# Designing a minibinder for a Bacteroidota amidase

The chemical problem at this site on N-acetylmuramoyl-L-alanine amidase, a cell wall enzyme from Bacteroidota, is that it consists mostly of loops. Aromatic rings, histidines and a few charged side chains lie among exposed backbone groups, so a binder must cover nonpolar surface while supplying hydrogen bonds in place of water.

Target sequence: MKRVWWIVAALTALAIGGTMTTIKIDNIVASLPKGKGAYKRRTLSSITGIVVHHSAADSGTPTAIANYHISRGWPGIGYHFVISPDGTVNQTNDLESISYHVGYYNTTYVGICLIGHLSKHPPTPLQMDSLRGVIKHVKSTVGKELVVKGHRDLAATECPGNMMDLKKI

Starting 63-residue minibinder: MPPFYDPDSPEFEKKFEKLVEKAEKSGEEKDVYLAMSFYYAAYPPSNIPEEKLDDPNFHFALY

All structures and binding effects described here come from computation, not from experiment. Each design mutates the current lead, initially the starting binder, and is compared with it.

## The C-terminal loop and its neighbors

The first design changes binder Phe4 to Val and His59 to Val. Phe4 rests on target Arg72, while His59 lies against target Trp74 and Tyr100 and hydrogen-bonds through its backbone to Gly103 and Asn106. The predicted effect is strongly negative, and no reliable bound structure emerges. Either lost ring could be responsible.

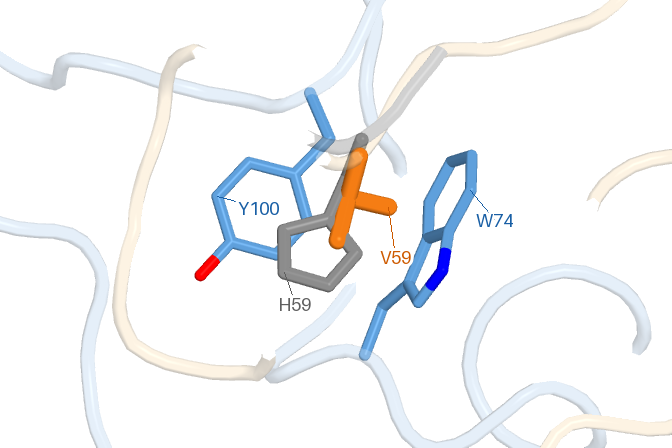
His59 to Val beside target Trp74 and Tyr100, with the old side chain gray, the new one orange and target residues blue. These views use one predicted model apiece and draw its polar contacts as dashes; a bond that most other predictions lack is treated as absent in the text.

The next design pairs Asn57 to Ser with Ala61 to Gly. Asn57 touches target Tyr104 and hydrogen-bonds to its backbone, and Ala61 pairs backbone to backbone with target His101. The combination is predicted to weaken binding, leaving the binder's placement uncertain. Serine's shorter reach or glycine's flexibility may unsettle the loop.

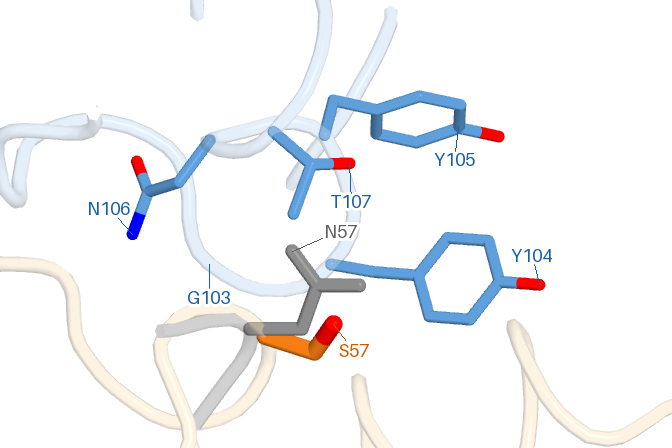
Asn57 to Ser near target Tyr104, Asn106 and Thr107.

Pro56 to Ser replaces a ring that sits against target Lys40, Ile98 and Thr107. Predicted binding is essentially unchanged, and the lead stays. The ring's packing disappears, but the backbone hydrogen bond to target Asn106 survives, and binder Asn57 gains a bond to that residue's backbone. Polar contacts may offset the lost packing.

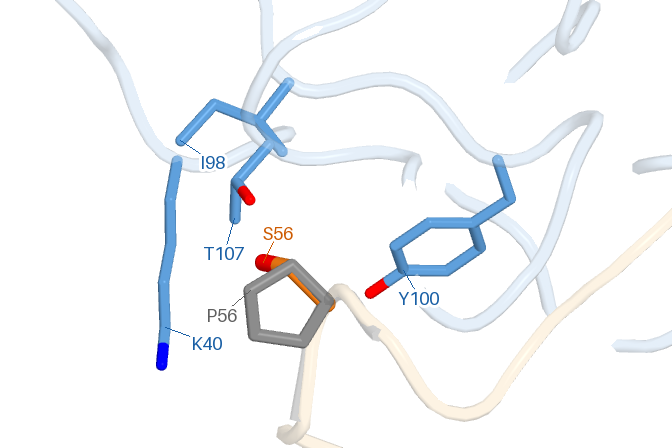
Pro56 to Ser among target Lys40, Ile98, Tyr100 and Thr107.

Ala61 to Met lengthens the residue paired with target His101. The computed effect is neutral, so the mutation is not kept. Methionine reaches target Tyr68, His69, Arg72 and Trp74, but the His101 backbone bond is gone. There appears to be room here, with no net reward for filling it.

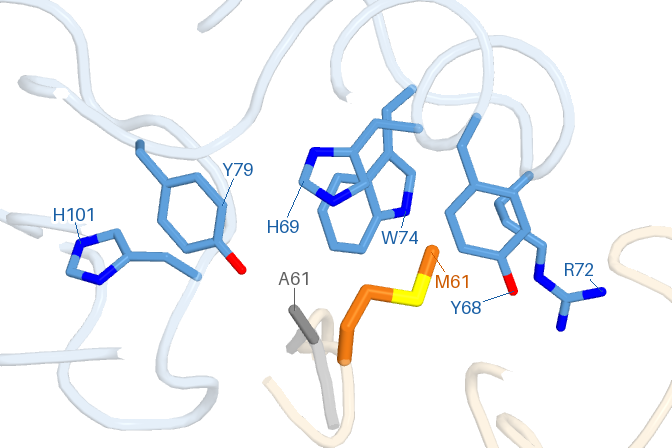
Ala61 to Met with target Tyr68, His69, Arg72, Trp74 and His101.

His59 to Gln, made alone, removes the ring lying against target Trp74 and Tyr100. This design is predicted to bind much more weakly and has no dependable bound model. Glutamine is still polar, so its result, like valine's, suggests that these aromatic neighbors prefer a flat ring.

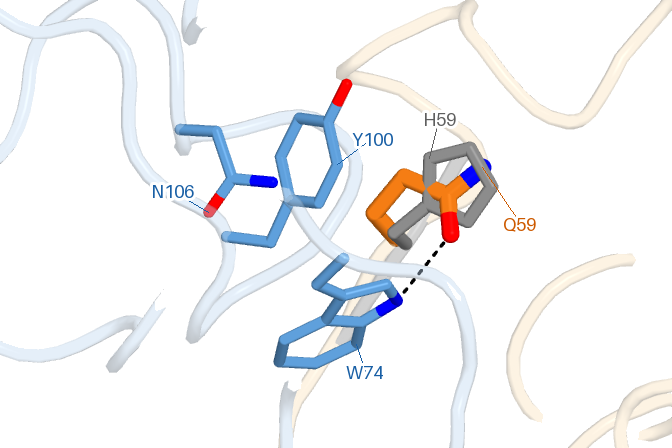
His59 to Gln near target Trp74, Tyr100 and Asn106.

## Contacts around target Tyr104 and Thr157

Tyr33 to Leu comes with Leu62 to Met. Tyr33, on the binder's second helix, leans on target Tyr104, and the Leu62 backbone hydrogen-bonds to target Thr157. The pair is computed to be highly unfavorable, with no clear binding arrangement. Losing the contact between tyrosine rings is a plausible cause, though methionine may contribute.

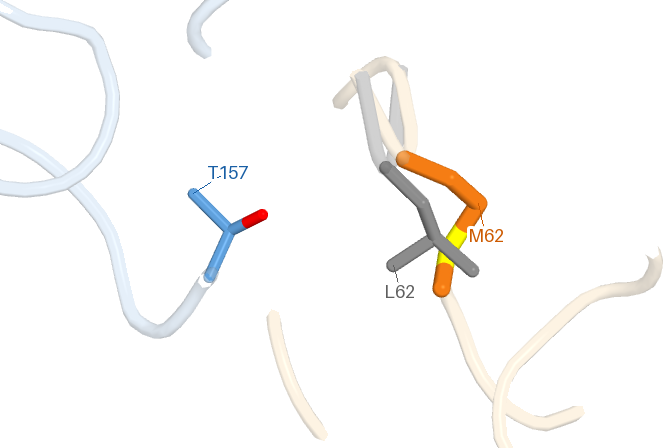
Leu62 to Met beside target Thr157.

Glu29 to Met and Asn57 to Met alter residues that both touch and hydrogen-bond to target Tyr104. The predicted effect is negative, and the complex cannot be modelled with confidence. Methionine probably cannot replace the polar interactions of either side chain, but the two effects are inseparable here.

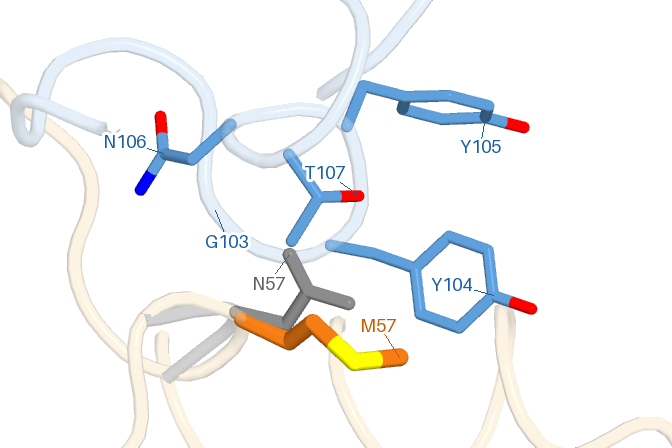
Asn57 to Met near target Tyr104, Asn106 and Thr107.

Another design combines Leu34 to Ala with Ala61 to Leu. Leu34 covers target Ala155 and Ala156, while Ala61 bonds to the backbone of target His101. Together the mutations are predicted to weaken binding. Ala34 makes no lasting contact, and Leu61 trades the backbone bond for packing on target His69, Trp74, Tyr79 and His101. Since methionine is tolerated at 61, the shortening at 34 is the likelier cause, although branched leucine could fit differently.

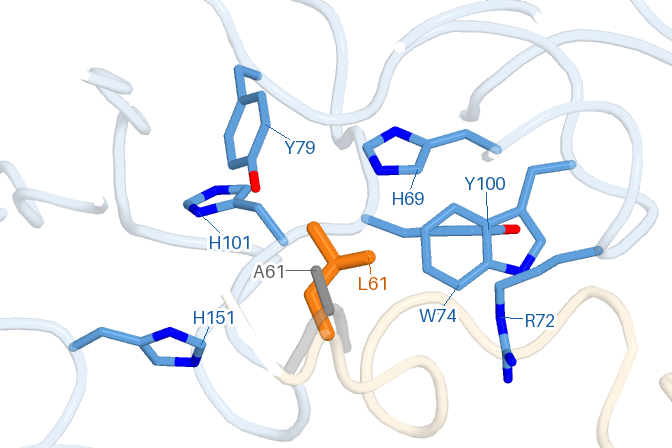
Ala61 to Leu among target His69, Trp74, Tyr79 and His101.

Leu62 to Asp puts a charge on the residue whose backbone bonds to target Thr157. It is predicted to weaken binding sharply, and no trustworthy complex results. Aspartate has the same backbone groups, so the cost may come from shielding a charge from water or losing nonpolar bulk.

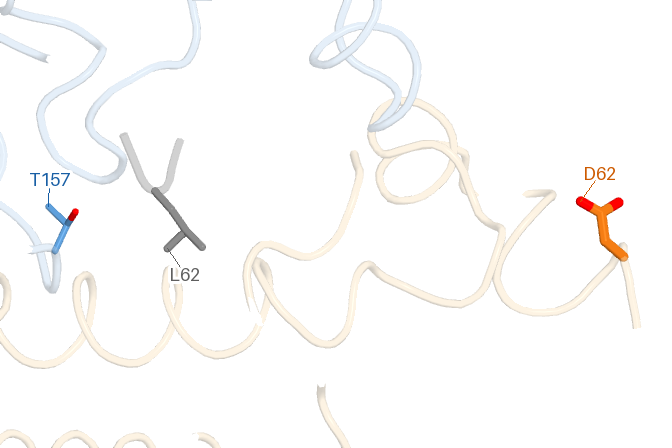
Leu62 to Asp beside target Thr157, with the variant laid onto the earlier design's pose.

Asn57 to Thr, at the contact with target Tyr104, accompanies Tyr63 to Phe. The terminal Tyr63 lies on target His54, Ser55 and Ala56, and its backbone hydrogen-bonds to His53, Tyr79 and His151. This design is computed to be unfavorable, with an unresolved binding position. Every Asn57 replacement has fared poorly, which casts suspicion on losing the amide, but each comes with another mutation.

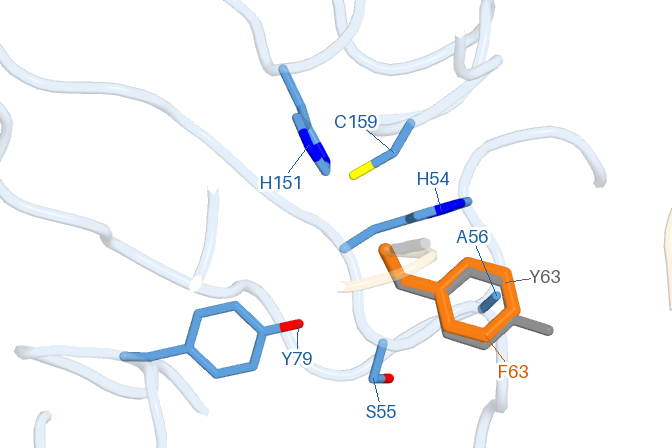
Tyr63 to Phe with target His54, Ser55, Ala56, Tyr79 and His151.

## The rim near target Arg72

Phe4 to Trp enlarges the ring resting on target Arg72. The design is predicted to bind more tightly and becomes the current lead. Trp4 lies against target Glu158 instead, binder Lys15 meets target Ala156, and binder Met1 leaves target Tyr68. The larger ring may help by settling the N-terminal segment against a different edge of the site.

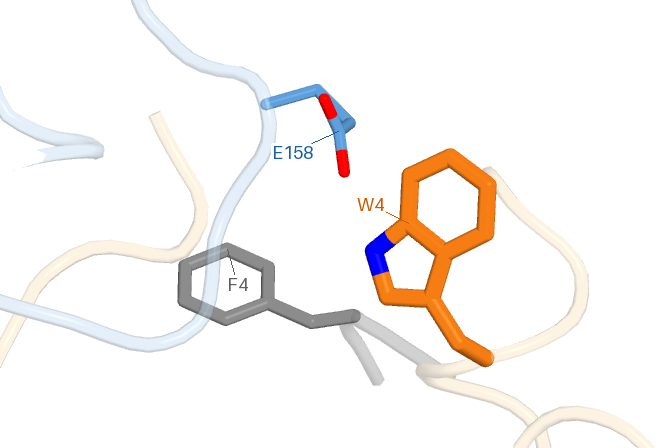
Phe4 to Trp near target Glu158, with the old binder laid onto the new pose.

On this lead, Pro44 to Gly replaces a residue that only grazes target Arg72. The predicted effect is negative. Gly44 has no persistent target contact. Binder Phe38 leaves target Ala156, and the backbone of binder Tyr43 loses its bond to Arg72, although that of Phe60 gains one. Proline probably serves by holding its neighbors in place.

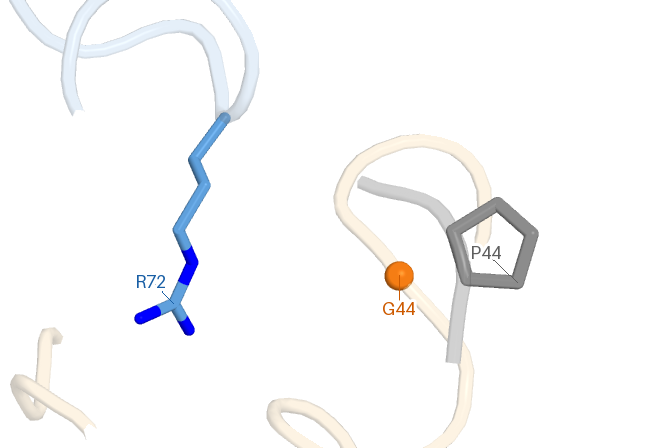
Pro44 to Gly beside target Arg72.

Pro45 to Asp swaps a ring that presses on target Arg72 for an acidic side chain. The mutation is computed to be strongly unfavorable. Asp45 forms no stable salt bridge or other target contact, and the Tyr43 bond to Arg72 again disappears. An opposite charge apparently cannot make up for proline's shape and rigidity.

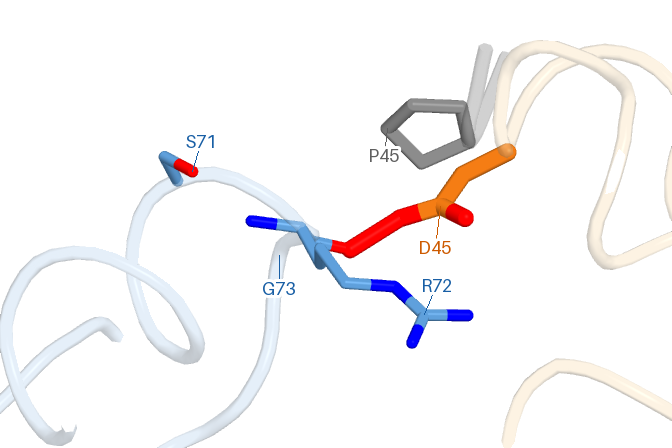
Pro45 to Asp near target Ser71, Arg72 and Gly73.

## The second helix and the C-terminal loop

Glu29 to Phe replaces a side chain that both touches and hydrogen-bonds to target Tyr104. Much weaker binding is predicted, without a credible bound structure. Like methionine, phenylalanine cannot supply that hydrogen bond, which suggests that a polar partner matters more here than extra nonpolar surface.

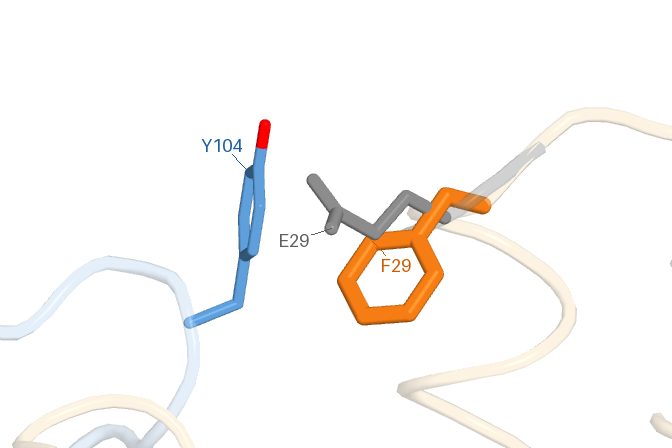
Glu29 to Phe beside target Tyr104.

Leu34 to Ile is paired with Leu62 to Phe, altering the contact with target Ala155 and Ala156 and the residue bonded to target Thr157. The combination is predicted to strengthen binding greatly, and it becomes the current lead, retaining Trp4. Ile34 only brushes target Leu154, Ala155 and Ala156, while Phe62 keeps the backbone bond. Binder Phe60 gains contact with target His151, but the bonds from binder Tyr5 to target Ala156 and binder Ala61 to target His101 are lost. These contacts do not explain the gain, and neither mutation can be credited alone.

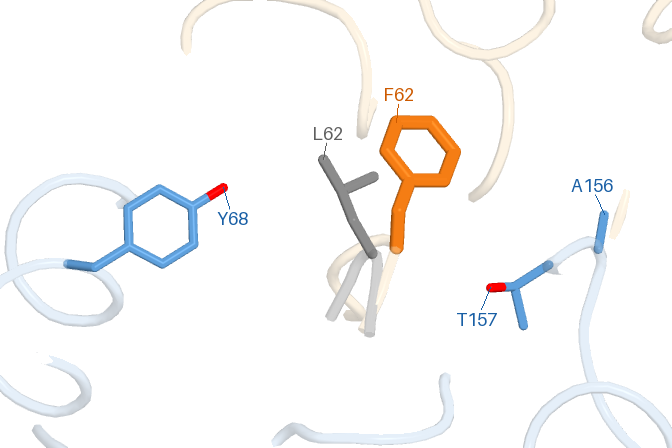
Leu62 to Phe with target Tyr68, Ala156 and Thr157.

Tyr33 to Leu returns, now with Phe60 to Trp. Tyr33 leans on target Tyr104, and Phe60 fits against target Val102, His151 and Ala155. The predicted effect is severely negative, and the binder's position becomes uncertain. Tryptophan may be too bulky, but Leu33 is common to this design and an earlier large loss.

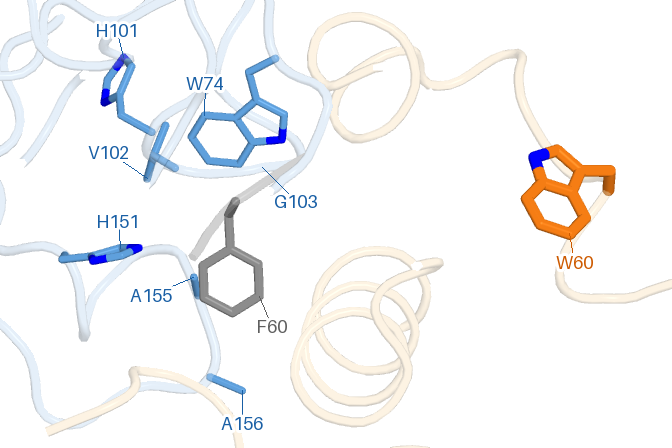
Phe60 to Trp near target Val102, His151 and Ala155, with the variant laid onto the earlier design's pose.

Pro56 to Gly removes the ring against target Lys40, Ile98 and Thr107. This design is predicted to bind far more weakly. Gly56 keeps the bond to target Asn106, but binder Asn57 loses its bonds to the backbones of Asn106 and Thr107. Serine gives up the same packing without penalty in the starting binder, so glycine's flexibility is the likelier problem.

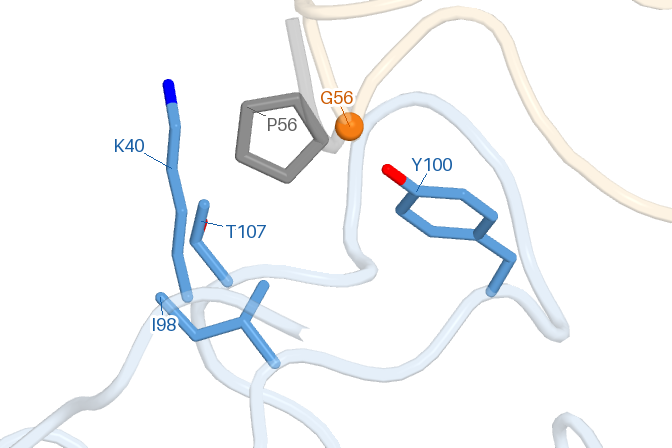
Pro56 to Gly among target Lys40, Ile98, Tyr100 and Thr107.

## The interface as a whole

The best design carries Phe4 to Trp, Leu34 to Ile and Leu62 to Phe. It is predicted to bind much more tightly than the starting binder, with a confidently modelled interface.

Its sequence: MPPWYDPDSPEFEKKFEKLVEKAEKSGEEKDVYIAMSFYYAAYPPSNIPEEKLDDPNFHFAFY

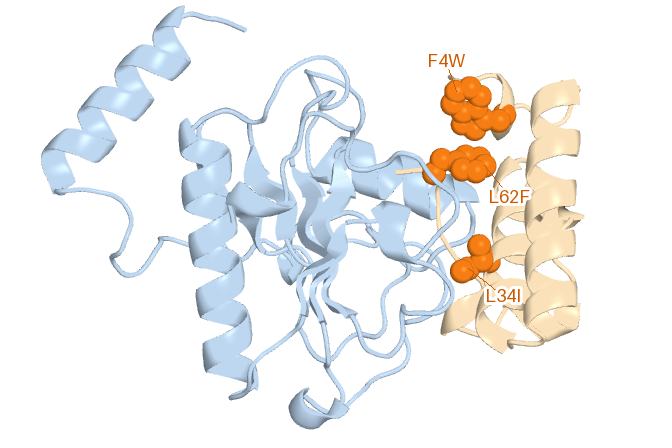
The final complex, with the target pale blue, the binder pale orange and side chains that differ from the start as orange spheres.

The predictions favor a binder whose C-terminal loop hydrogen-bonds along target Gly103 to Thr107, with the backbone of binder Tyr63 meeting target His53, Tyr79 and His151. His59 should keep its ring against target Trp74 and Tyr100. Target Tyr104 appears to want both polar and aromatic partners: binder Glu29 and, on evidence from paired mutations only, Asn57 and Tyr33.

Elsewhere, the models prefer a large aromatic at binder position 4, nonpolar Ile34 and Phe62 together, and prolines at 44 and 45 beside target Arg72. Phe60 is best retained, while serine at 56 and methionine at 61 are tolerated without predicted benefit. The changes to avoid are glycine at 44 or 56, aspartate at 45 or 62, and nonpolar replacements for the side chains that hydrogen-bond to target Tyr104.